A two-helix minibinder against a DUF3846 domain protein

A phenylalanine at the very end of the target chain marked this binding site. It closed a loop rich in proline and aspartate, beside a patch of hydrophobic side chains on the neighbouring strands. The target was a DUF3846 domain-containing protein from Bacillota, and the binder was a helical protein of 63 residues.

Target sequence: MKILRVEPEKSPEIVDMDGTLEALQAAVGGYIEAVYPFDDPVAIVCNDDGKFNGMRPNRAIYDADGEIMDIIAGTFLIVGLDEDNFAELSDEMAAKYVALFGTPEAFLRSGDRILVFPMGPDPDVCPF

Starting binder: GKLEHERELREYEAQADRMSEEFVALFVKAYRSGSEADWAAARKKFRELFRHLYFVYDVFASR

Here is the predicted structure of the unmutated complex.
């Protein structure tokens, strides 16, 4: 089954793996959670307890206003949907989400504050 | 060896954490003050931090 795997601080990777519960759990490092923040026929499969309390933050999900709606912790997958089932990620969706998650994000902490900055191709380019 | 590389990675990650805390403090200070000197300090620390982050992830993430 073709899926997109997104690891912290790395570019996304298209991988072919078994779509079994066991394989998905191994990929995210524990029990899975599926979330549906997009209008496309795709799901995010992530670690059920992988919030920043136990795993490194990976990518932020932004709403239409550009505000952070969620922060996904740890490795997560983008999988296709066929009705109610996880399915192969189409080539179109794979390309779209490779672009969406193409730039890793740094989550910079001080106390209870988190700032999110893109890790663009040139570390000398300051985005502010 | 592998154990030596793991120890080196943990050391670089700990430094990244310290630099991140220093940067966020400078960024918040600059945001509150609005002064160009504070912004210049924050930008300098940002570049130092991100050069370090790219080094850590490029060199050790391939293991």
């Amino acid at each position: 089954m073709k899926i997109l795997r997104v690891e912290p601080e790395k570019s996304p990777e298209i991988v072919d793996m078994d779509g079994t519960l066991e394989a998905l759990q191994a990929a995210v490092g524990g029990y899975i959670e599926a979330v549906y923040p997009f209008d496309d026929p795709v799901a995010i499969v992530c670690n059920d307890d992988g919030k920043f309390n136990g795993m490194r933050p990976n990518r932020a999900i932004y709403d239409a206003d550009g505000e952070i709606m969620d922060i996904i912790a740890g490795t997560f997958l983008i999988v296709g949907l066929d009705e109610d089932n996880f399915a192969e990620l189409s080539d179109e969706m794979a390309a779209k989400y490779v672009a969406l998650f193409g730039t890793p994000e740094a989550f910079l902490r001080s106390g209870d504050r988190i700032l999110v900055f893109p890790m663009g191709p040139d570390p000398d380019v300051c985005p502010f | 060896g592998k154990l030596e590389h793991e120890r080196e990675l943990r050391e670089y990650e700990a430094q990244a954490d310290r630099m991140s805390e220093e940067f966020v403090a400078l960024f918040v200070k600059a945001y509150r003050s609005g002064s160009e000197a504070d912004w210049a300090a924050a930008r300098k620390k940002f570049r130092e931090l991100f050069r370090h982050l790219y080094f850590v992830y490029d060199v050790f993430a391939s293991r």

That terminal residue, target F128, lay among binder F23 and F27 from the first helix and W39, A42, R43 and F46 from the second. The second helix then ran past target M119 toward target E9. All structures and outcomes here were predicted by a model, and none was tested in an experiment. Each variant was built on the best design so far and compared with it. I'll call that design the reference.

1. Given S20E, the model expected weaker binding. In the reference, this first-helix serine touched target L108 and hydrogen-bonded to the backbone of target R109. The variant could not be placed reliably, so I can only infer that a long, charged glutamate fitted poorly where a small hydroxyl had approached the strand.

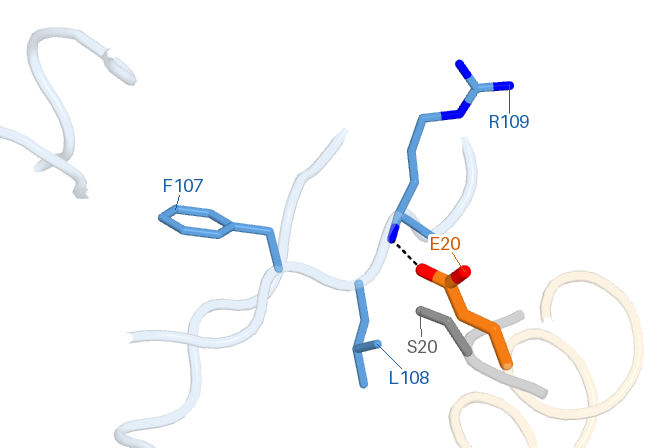
S20E beside target L108 and R109, with the old side chain gray, the new one orange and target residues blue. The close-ups each come from a single predicted structure, whose polar contacts are dashed; the description keeps to bonds found in a majority of the models.

2. I'd call F50R a heavy loser in predicted binding. From the second helix, F50 had covered target A106, L108, F117 and M119, and with arginine no dependable complex emerged. Those partners were all nonpolar, so burying a charge among them was probably costly.

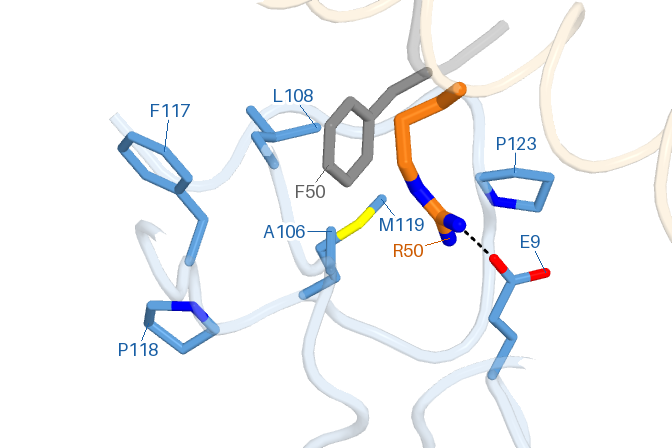
F50R with target A106, L108, F117 and M119.

3. With A61D included, the binder was predicted to underperform the reference. A61, near the end of the second helix, had hydrogen-bonded to target K10 through its own backbone, which aspartate could also do in principle. Repulsion from nearby target E9 was one possible cause, but the variant's placement was too uncertain to tell.

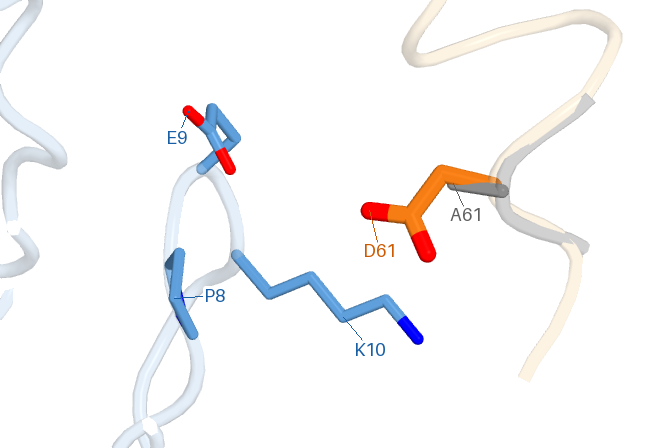
A61D laid onto the earlier design's pose, beside target P8, E9 and K10.

4. With F27V on the binder, computed affinity fell far below the reference. The ring had reached from the first helix to target L115, F117 and F128, and without it the model found no convincing arrangement. Valine was still hydrophobic, but presumably too short to span that gap.

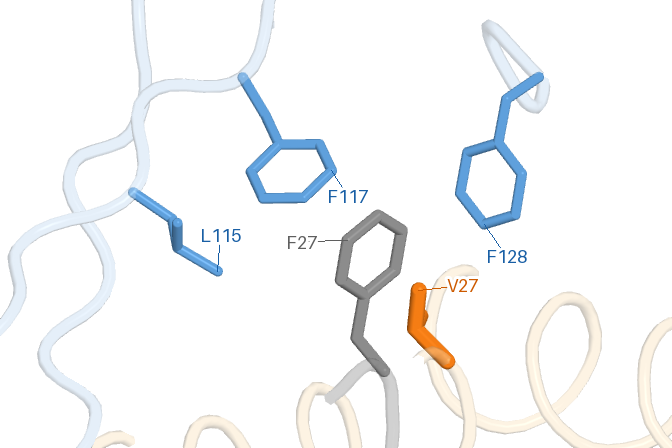
F27V with target L115, F117 and F128.

5. Predicted affinity for F46V was severely compromised. Binder F46 had rested against target F117 and the tail residues C126, P127 and F128, linking strand and loop. The variant gave no trustworthy structure. A small, branched side chain probably left a hollow, and valine also tends to suit helices poorly.

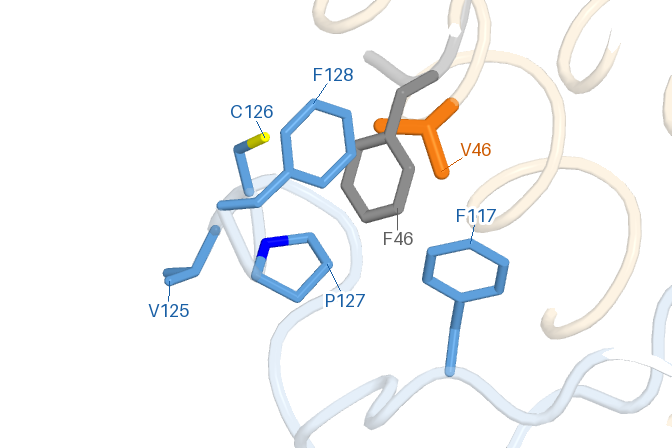
F46V with target F117, C126, P127 and F128.

6. Given F46Y, the model expected essentially unaltered binding. Tyrosine kept the same four target partners, and binder E21 picked up a contact with target S110. Set beside valine, this suggested that the ring mattered and an added hydroxyl was tolerated. The starting design remained the reference.

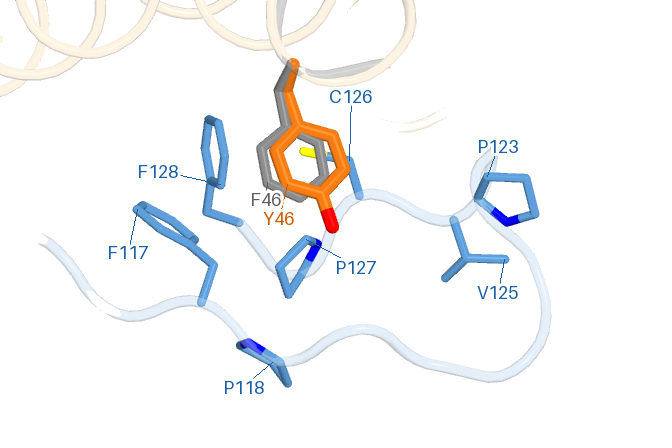
F46Y with target F117, C126, P127 and F128.

7. I'd call F60R a big winner in predicted binding, and it was carried forward. The phenylalanine, late in the second helix, had made no lasting contact, whereas arginine lay against target E9 and formed a salt bridge with it. That apparently outweighed sitting against the like-charged target R56. Binder Y57 also lost its hydrogen bond to target E9, and binder Y54 its packing against target G120.

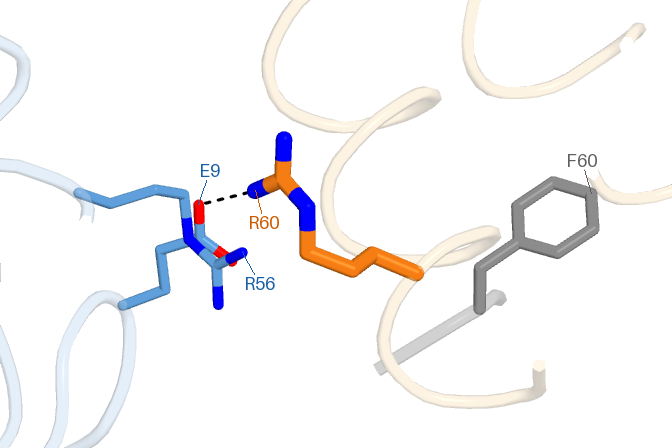
F60R with target E9 and R56.

8. With Y31E included, the binder was predicted to outbind the reference. The first-helix tyrosine had lacked a steady partner, while glutamate made a salt bridge with target R113. Binder R32 also ceased to sit near that arginine, so added attraction and reduced repulsion may both have helped. Although binder V28 and L49 lost touch with target R113 and L108 respectively, this became the reference.

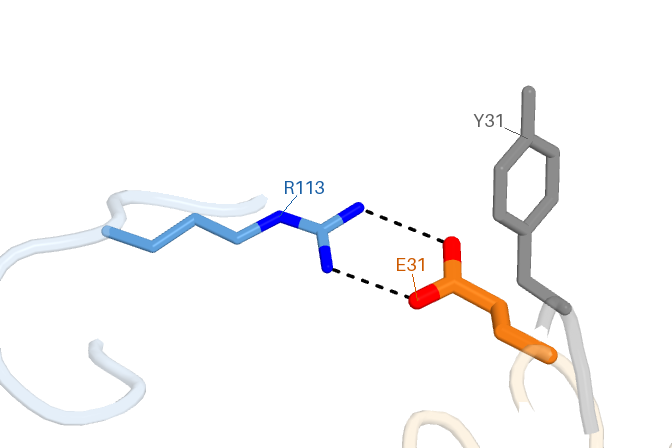
Y31E with target R113.

9. With F27S on the binder, modelled affinity dropped steeply. No reliable complex was found once the ring against target L115, F117 and F128 was gone. Serine offered neither bulk nor a hydrophobic surface, which fitted the reading from valine that this space needed filling.

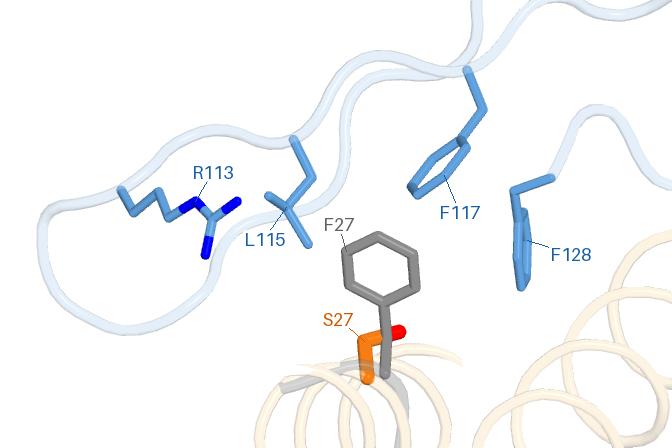
F27S laid onto the earlier design's pose, with target L115, F117 and F128.

10. Predicted affinity for F23M was badly compromised. Binder F23 had nestled against target L108, F117 and F128, but methionine only grazed target L115. The binder shifted, bringing its S20 and L49 onto target L108 while its V24 lost target L108 and S110 and its F27 lost target L115. A flexible hydrophobic chain seemed unable to stand in for a flat ring.

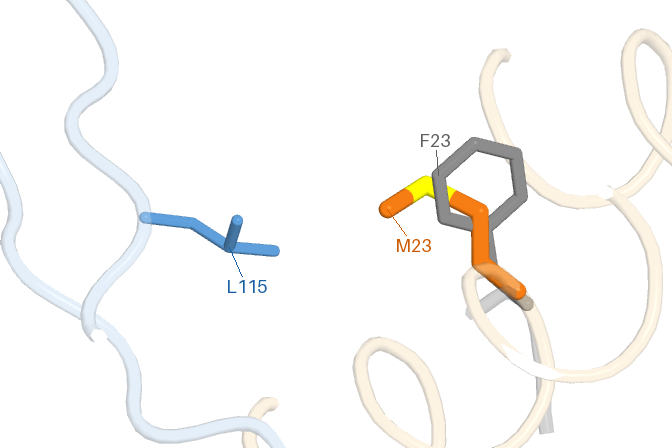
F23M with target L115, the old binder laid onto the new pose.

11. Given Y54N, the model expected greatly diminished binding. This second-helix tyrosine had lain along target M119, G120 and P123, hydrogen-bonding to the loop's backbone. In a shifted complex, asparagine bonded instead to target E9 and, through its backbone, target R56, while binder V24 and F27 lost hydrophobic contacts. The new bonds apparently could not replace a ring that helped position the whole binder.

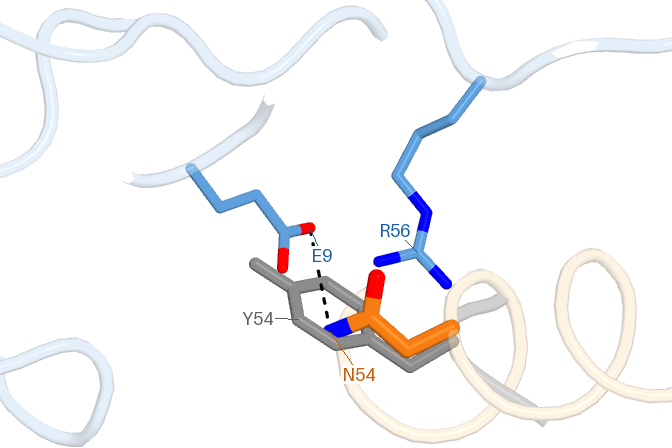
Y54N with target E9 and R56, the old binder laid onto the new pose.

12. I'd call R60N neutral for predicted binding. Asparagine gave up the salt bridge to target E9 but escaped the charge of target R56. It hydrogen-bonded to target S11, touched target P104 and made a backbone-to-backbone bond with E9. The salt bridge therefore seemed replaceable, since two different polar residues found partners where phenylalanine had not. The reference kept arginine.

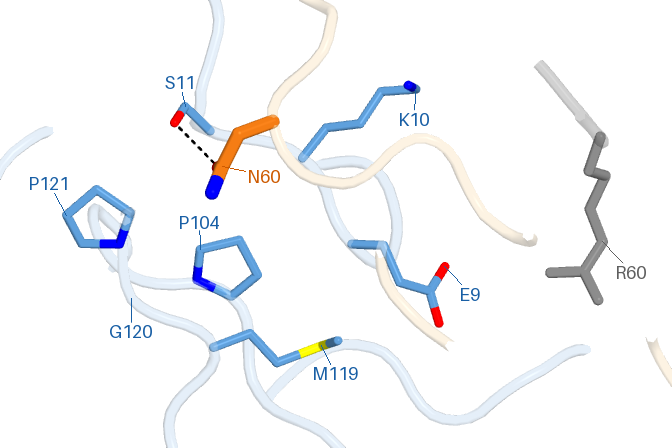
R60N with target E9, S11 and P104, the old binder laid onto the new pose.

13. With F46Y included, now alongside binder E31 and R60, the design was predicted to track the reference closely. Either ring met target F117, C126, P127 and F128, and no other contact changed. The hydroxyl gained no hydrogen bond to the target, and phenylalanine stayed.

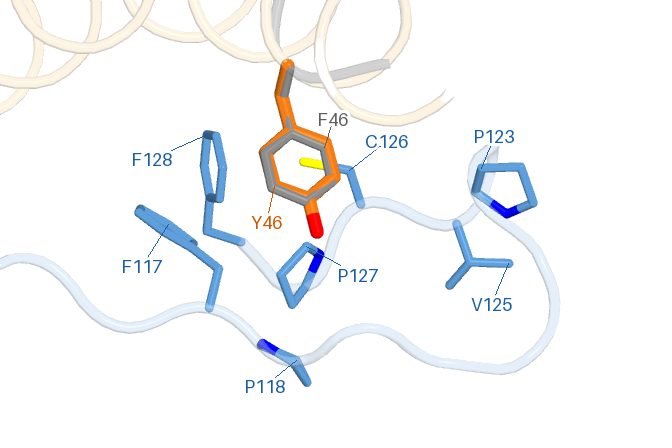
F46Y beside target F117 and the tail from V125 to F128.

14. With Y57R on the binder, computed affinity rose, and this became the reference. The second-helix tyrosine had touched target E9 and M119. Arginine kept only E9, and binder Y54 lost its bond to the backbone of target M119, so the contacts did not explain the gain. Attraction to the acidic E9 was plausible, though no salt bridge appeared.

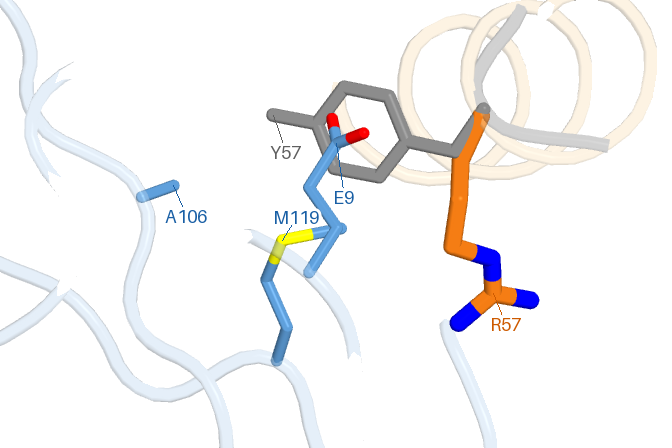
Y57R with target E9, A106 and M119.

15. Predicted affinity for F23V was sharply reduced. Without the ring against target L108, F117 and F128, the model could not settle on a placement. Methionine and valine had now both fared poorly here, suggesting that size and shape counted beyond hydrophobicity alone.

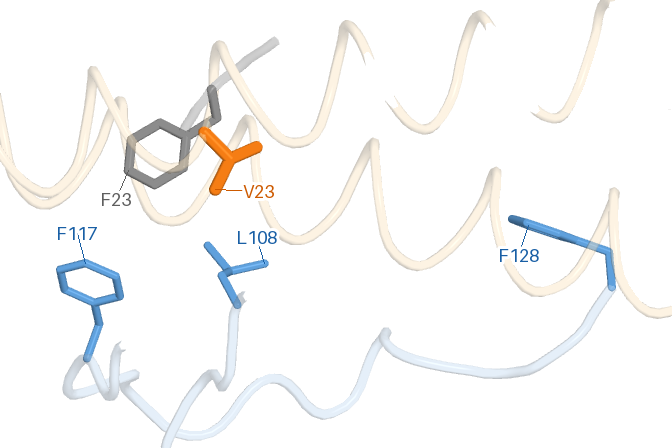
F23V with target L108, F117 and F128.

16. Given R57K, the model expected much the same binding. Lysine kept the contact with target E9 and added target M119. Binder Y54 regained its bond to the M119 backbone, while binder R51 lost touch with target P123. The tie was consistent with positive charge being the useful feature, and arginine was retained.

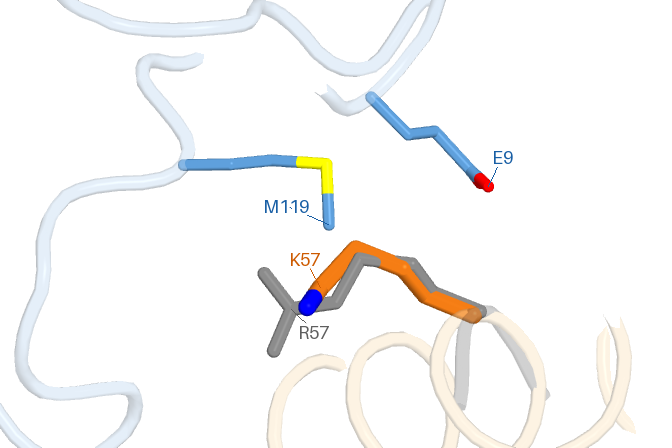
R57K with target E9 and M119.

17. I'd call F46Y neutral again for predicted binding, this time with binder R57 present. Tyrosine reproduced the packing of phenylalanine against target F117 and the tail, so the two rings appeared interchangeable in each background. The reference was unchanged.

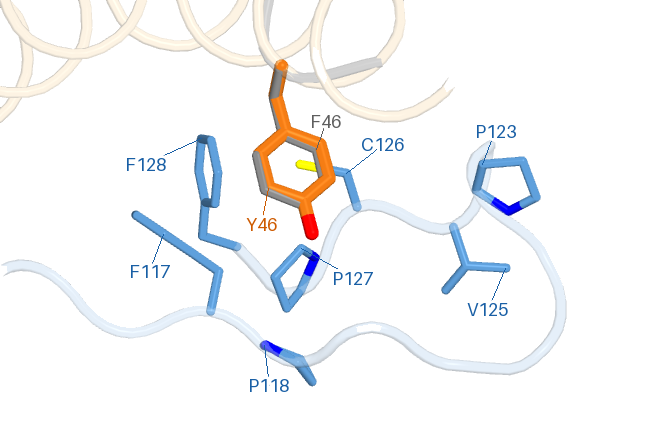
F46Y among target F117, C126, P127 and F128.

18. With F27R included, the binder was predicted to fall far short of the reference. Arginine only brushed target L115, F117 and F128, where phenylalanine had packed, and binder A42, R47 and R51 each lost a contact with the target's terminal loop. Length alone was seemingly not enough: together with valine and serine, this pointed to a need for a broad nonpolar face.

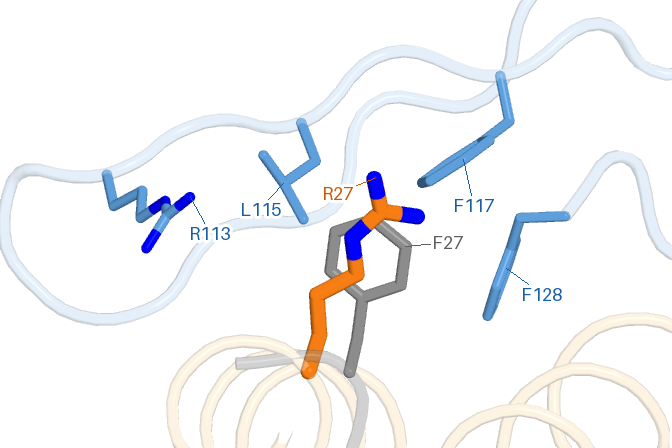
F27R with target R113, L115, F117 and F128.

The best design overall was variant 14, which carried F60R, Y31E and Y57R. Its predicted binding was far better than that of the start, and its interface was modelled with confidence.

Final binder: GKLEHERELREYEAQADRMSEEFVALFVKAERSGSEADWAAARKKFRELFRHLYFVRDVRASR

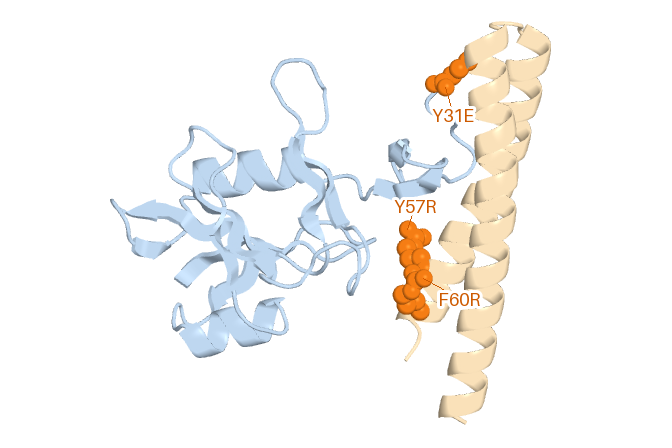
The final complex, with the target pale blue, the binder pale orange and the side chains from Y31E, Y57R and F60R as orange spheres.

So what did this target want from a binder? At the centre, the predictions favored aromatic rings. Binder F23, F27 and F46 gathered around target F117 and F128, with tyrosine serving equally at 46, and binder F50 covered target A106 and F117. Binder Y54 supplied both a ring and a hydrogen bond to the loop around target G120.

At the edges, the predictions favored complementary polar residues: glutamate at binder position 31 facing target R113, and, near target E9, arginine or lysine at binder position 57 and arginine or asparagine at 60. They argued against acidic side chains at binder positions 20 and 61, and most strongly against trading the central rings for smaller, more flexible or charged residues.